Researcher: A phenylalanine lies amid the helices at this site on the target, a DUF924 domain-containing protein from Coemansia, and an 83-residue minibinder rests against it.

The target sequence is: MVIDAQIKAKFGALHTQVIATKEHVDAAKETPEGTLALIILLDQMGRNMYRGQAQAFSGDPIARSLAMFMVRRKFHEQLRLVKRSFVYMPLMHAEDAEAQELSVQMYTELAEQLKAPDEDAKNDDFAAFAQLHRDVIGEFGRFPSRNKALGRESTPEEAEWLKNPPF

The starting binder is: DEDEDEEEFEEAVEEIFEQAMEMMEAFLEKNEDDEDLAEAVMVVAMYYVDKMAELMKKFPKAKKFIFFLAGDGDDDDDDFDDQ

Computed backbone of the complex, before any changes:
């Protein structure tokens, strides 16, 4: 996509720098907005820049650590509810059972919090998507959809799953 | 229908990113040191999140489309159907 190339041109060097040296991480953690911004760079923009490549996932460990940091300190509670959905995405994206349980917990809580005040926005699907991701990690321990990009050989069970992924 | 909504949603998200890139570019032209680059990411990320929130109001079923641009998996376009 054209926008993927533009994101890479503008943010590629910063993304690489943060991953290699962890520069900017401590400064970003001083505010919820700074932490979320770095999560967006690592979890969202990384996937845009390196779609189909292993590098798309290279920021995930740092993004997950930032998401964990926010949740355990309740730092995310200073953000508007919709923004919290982006805070939790690195947990939902983690090939880790504990992170997946926290993801389901947080997205379920978010869905409950959103059902009344903002009637034009329905966010019930976030909890369902978190549950779908947890189910995949519960079954395979990893996301089979990443196997090609990561150079991982799919098991026969994963290959069957890849024919009709639920997400 | 869902296919038309998905395409319209995707186009809107691409425009949001394009506008975010223009805004970041303008910010960085005024600010040249390392601290300014981290702040530029904050500005762009907050713009992105705010605009995505607005887009979800316009497309009430858009939640399932959020992962199209930022999802883990290859989509059919990346597969070229002949892998």

How do they meet?

Modeller: That phenylalanine is target F86. Binder helix 2 runs across it and target F11, A37 and I40, while helix 1 covers target I3 and I7, and helix 3 reaches target F126. All structures and binding effects here are computed predictions, not experimental measurements.

Researcher: What does the first trial, D34S in a binder loop, do?

Modeller: It ranks about the same as the start and is not kept. Serine removes a negative charge near target E23 but finds no steady contact, so that repulsion probably costs little.

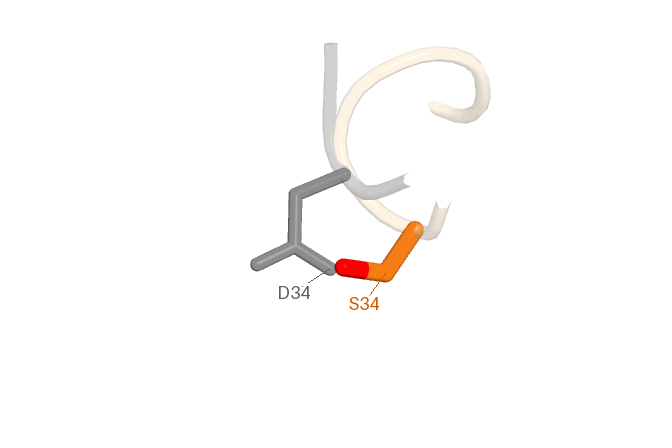
D34S, with the old side chain gray and the new one orange; target residues, blue in other close-ups, are too distant to be drawn. Here and below, any dashes link polar atoms that lie close in one sampled model; the text counts only contacts that most of the models share.

Researcher: And Y48L, in helix 2?

Modeller: It is predicted to bind more weakly. Tyrosine lies against target I40 and F86, whereas with leucine the binder cannot be placed reliably. The broad aromatic ring may be needed to cover this patch, and Y48 stays.

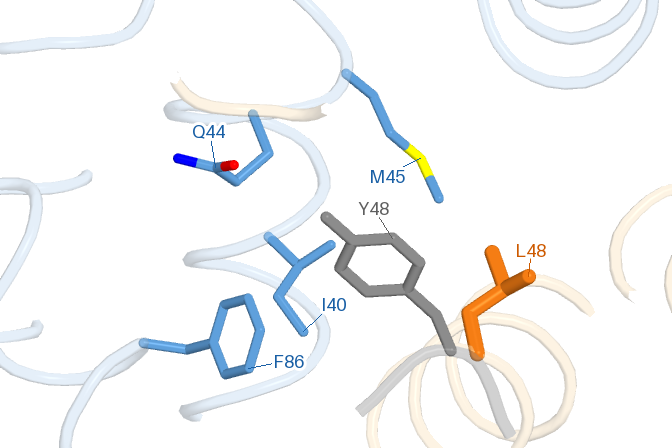
Y48L with target I40, Q44, M45 and F86.

Researcher: How does I66M in helix 3 fare?

Modeller: It ranks better and becomes the best design so far. Isoleucine touches target F126, while methionine reaches target F86 and M89 instead. Its longer, unbranched chain plausibly fits this hydrophobic patch more easily. Binder K57 also gains contact with target D120.

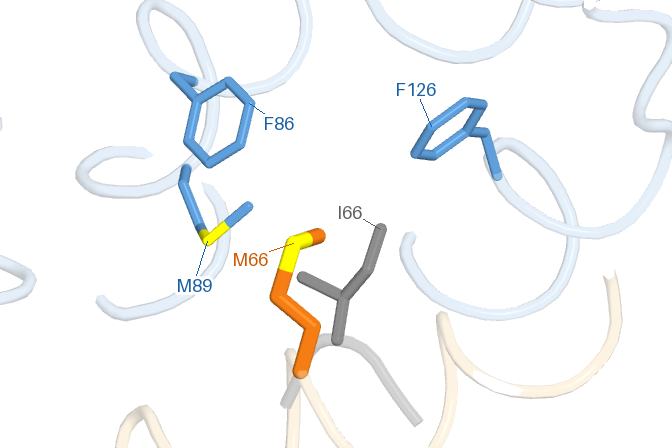
I66M with target F86, M89 and F126.

Researcher: What about D75S, in the acidic tail?

Modeller: Predicted affinity is essentially unchanged, so D75 stays. Aspartate has no steady partner, serine only grazes target S145, and binder K57 loses target D120.

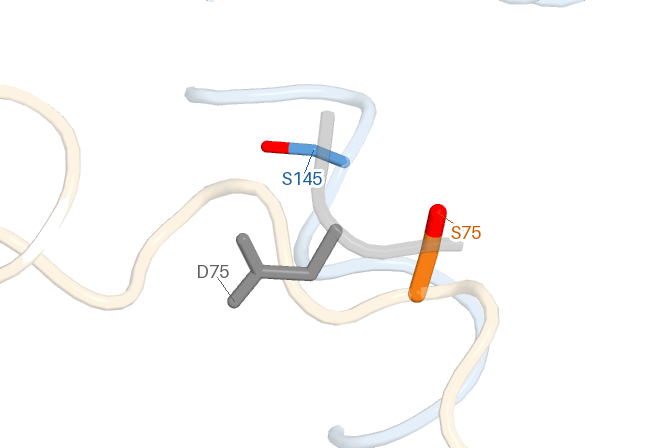
D75S with target S145.

Researcher: What happens with L37I in helix 2?

Modeller: It comes out level and is set aside. Both isomers touch target L14, which seems indifferent to where the chain branches. Elsewhere, binder M66 gains target F126, while binder K63 and K64 lose target F126 and F129, respectively.

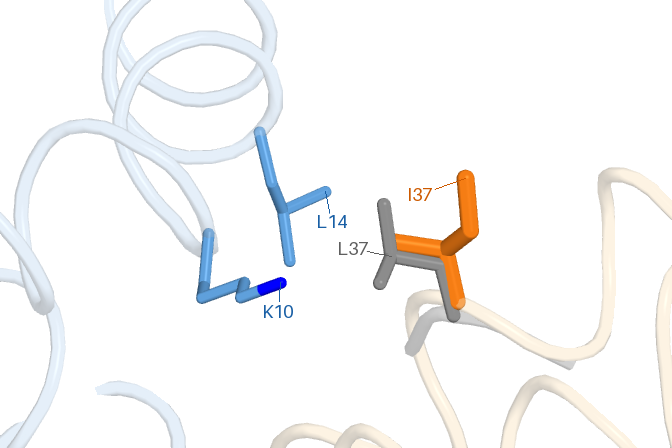
L37I with target K10 and L14.

Researcher: And the neighbouring mutation, A38L?

Modeller: That comes out ahead in the prediction and is carried forward with I66M. Alanine touches only target H24; leucine keeps it and extends to target A28, probably filling space that a methyl group leaves open. Binder M42 also gains target G34, though binder K57 loses target D120.

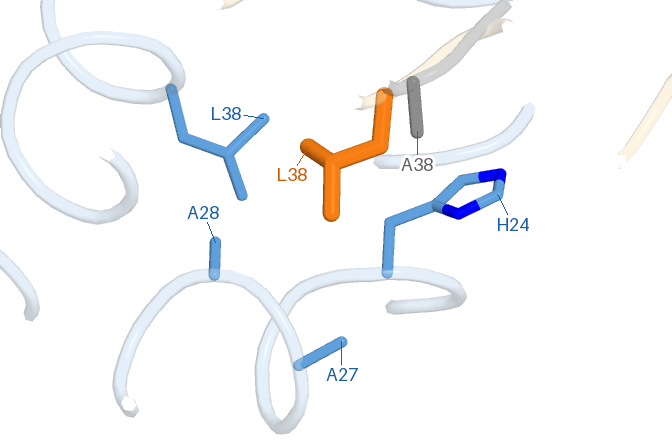
Binder A38L with target H24, A27, A28 and L38.

Researcher: What does F17V do in helix 1?

Modeller: Predicted affinity is lower, so it is dropped. Phenylalanine spans target I3 and I7, but valine retains only I3. It appears too short to cover both hydrophobic side chains.

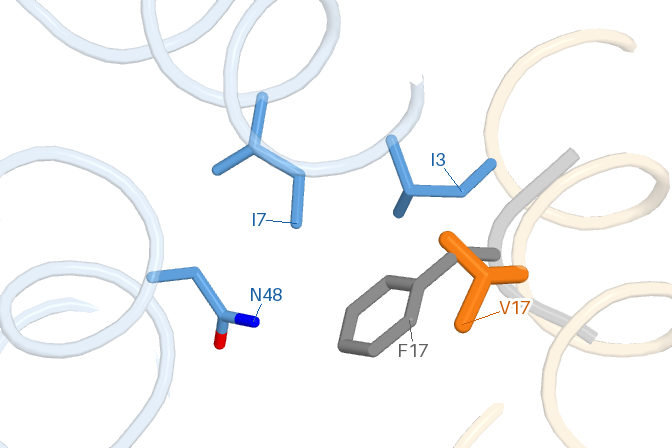
F17V with target I3, I7 and N48.

Researcher: How about M46Y in helix 2?

Modeller: It ranks far worse, and M46 stays. Methionine nestles against target E33, L36 and A37. The tyrosine variant has no dependable bound arrangement, so I can only infer that a rigid ring fits poorly where a flexible chain lies close to the target helix.

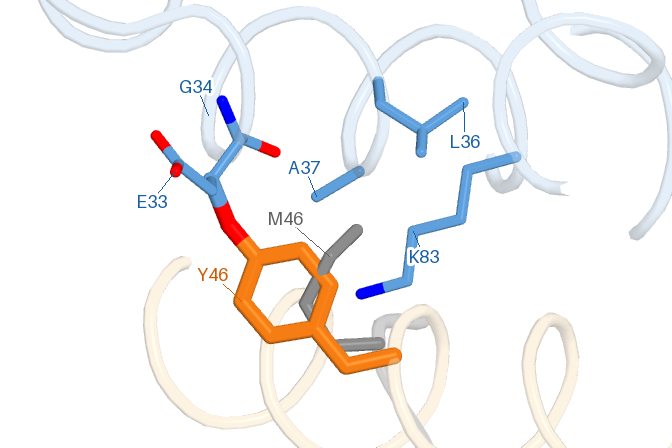
M46Y with target E33, G34, L36, A37 and K83.

Researcher: Back in helix 1, what about F17L?

Modeller: It ties, roughly, with the best design so far and is not adopted. Leucine holds both target I3 and I7, and binder M21 picks up target Q6. Set beside valine, this suggests that reach matters and that an aliphatic chain can stand in for phenylalanine.

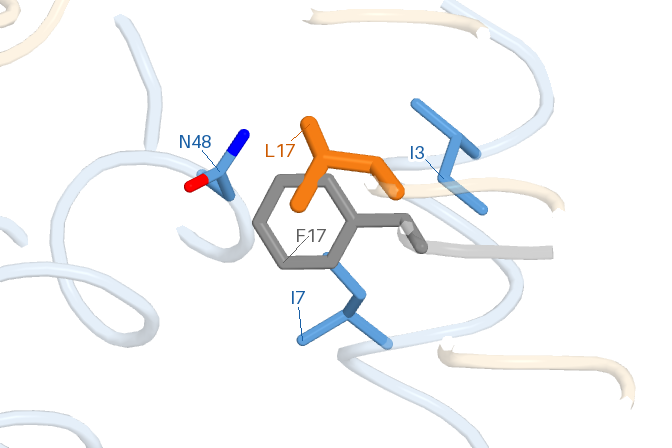
F17L with target I3, I7 and N48.

Researcher: What comes of A70K, in the loop after helix 3?

Modeller: It is predicted to bind more tightly and is kept. The backbone hydrogen bond to target R47 survives. Lysine gives up alanine's contact with target H93, but lies along target Q44 and hydrogen bonds to target N48. A long chain with a polar tip seems to suit these amides. Binder A40 also gains target F11.

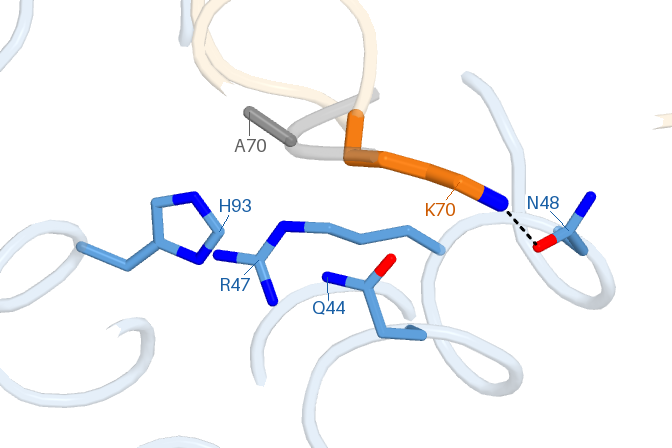
A70K with target Q44, R47, N48 and H93.

Researcher: And D79I, in the tail?

Modeller: It comes out behind in the prediction and is discarded. Aspartate brushes target K148, while isoleucine has no steady partner. Binder A40 loses target F11, binder V41 trades target M45 for A37, and binder M21 gains target I7. These shifts do not clearly explain the result, though exposing a hydrophobic side chain may carry a cost.

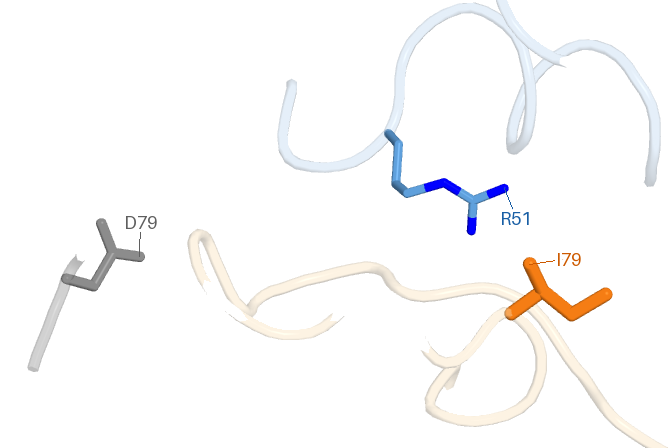
D79I with target R51.

Researcher: What does the trial of F17W in helix 1 show?

Modeller: Predicted affinity is higher, making this the best design so far. Phenylalanine by now touches target I3, I7, M45 and N48, and tryptophan has the same partners, while binder M21 gains target I7. The larger ring may cover the same patch more fully, which fits valine ranking worse and leucine holding level.

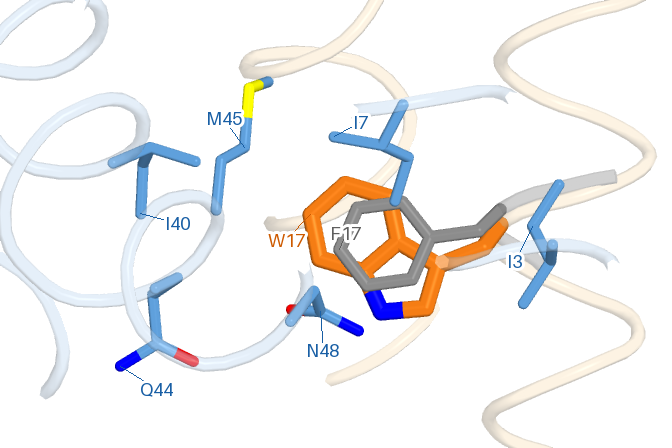
F17W with target I3, I7, I40, Q44, M45 and N48.

Researcher: How does V49R in helix 2 fare?

Modeller: It is predicted to bind far more weakly, so V49 stays. Valine sits among target L36, I40, K83 and F86, and with arginine no trustworthy placement emerges. A long, positive side chain probably suits neither this compact hydrophobic space nor the nearby lysine.

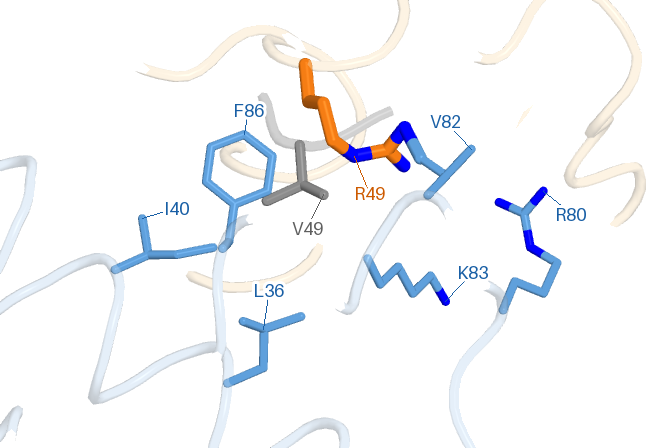
V49R with target L36, I40, R80, V82, K83 and F86.

Researcher: What about the charge reversal E7K in helix 1?

Modeller: The ranking hardly moves, and E7 stays. Neither side chain touches the target steadily. Binder L38, V49 and K63 lose target H24, L36 and F126, respectively, without an evident cost.

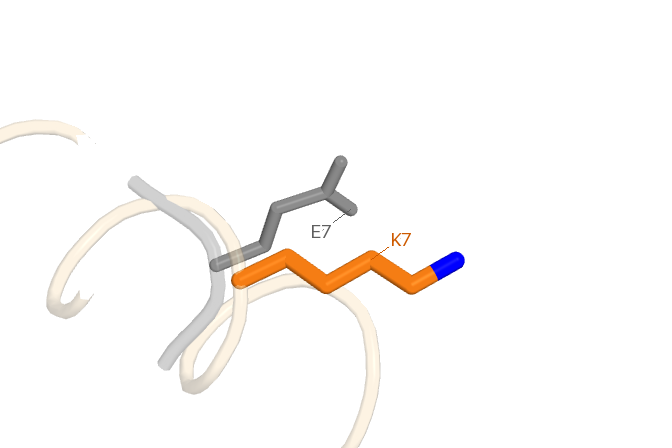
E7K, with no target residue close enough to be drawn.

Researcher: And D72E, in the loop after helix 3?

Modeller: Predicted affinity is about the same, so it is not kept. Aspartate forms a salt bridge with target R146, whereas the longer glutamate only skims target S145 and F167. That bridge apparently contributes little.

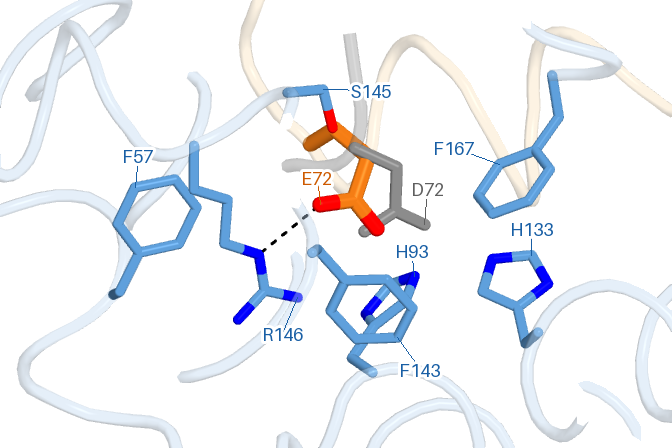
D72E with target residues including S145, R146 and F167.

Researcher: What does G71V do beside it?

Modeller: It comes out level in the prediction, and G71 stays. Glycine lightly touches target R47, F57 and S145, and valine grazes only F57. Binder D72 loses its bridge to target R146, again suggesting that this pairing is dispensable.

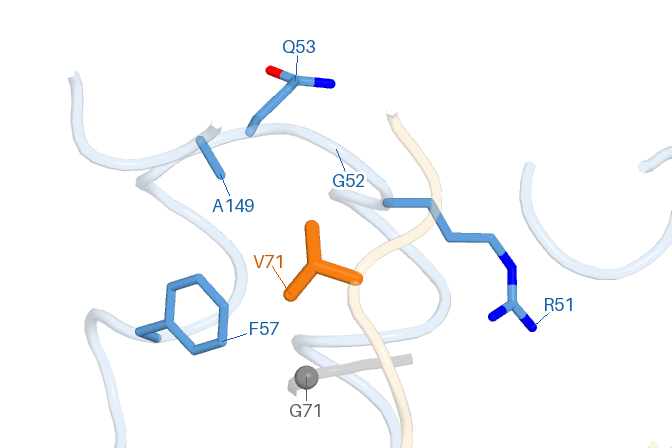
G71V with target R51, G52, Q53, F57 and A149.

Researcher: Which design is best overall?

Modeller: The one carrying F17W/A38L/I66M/A70K. It ranks far better than the start, and its interface is predicted with confidence.

Its sequence is: DEDEDEEEFEEAVEEIWEQAMEMMEAFLEKNEDDEDLLEAVMVVAMYYVDKMAELMKKFPKAKKFMFFLKGDGDDDDDDFDDQ

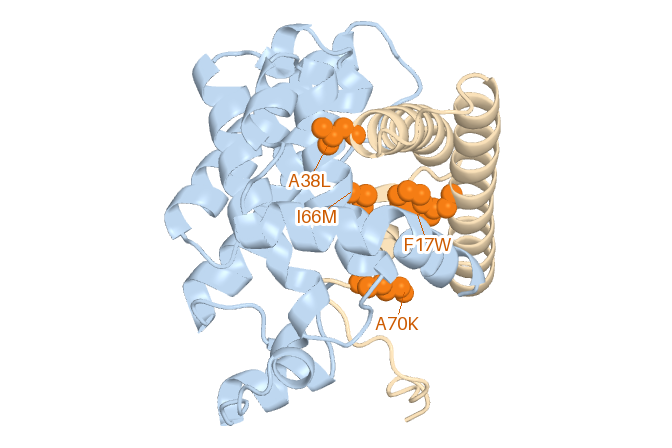
The final complex, with the target pale blue, the binder pale orange and the side chains of F17W/A38L/I66M/A70K as orange spheres.

Researcher: So what does this target want from a binder?

Modeller: The predictions favor a closely fitted hydrophobic face on helix 2: flexible M46 against target L36 and A37, with aromatic Y48 and compact V49 against target I40 and F86. Around that core they favor added reach, with tryptophan at binder position 17 over target I3 and I7, leucine at 38 by target H24, and methionine at 66 by target M89. Lysine at 70 is favored too, though its contacts do not persist in the final model, leaving the reason uncertain. Salt bridges from binder E25 to target K10 and from binder D50 to target R80 and K83 flank the core, but no trial tests them.

The predictions argue against shrinking position 17 to valine, swapping the ring at 48 for leucine, or putting isoleucine at 79, and most strongly against tyrosine at 46 or arginine at 49.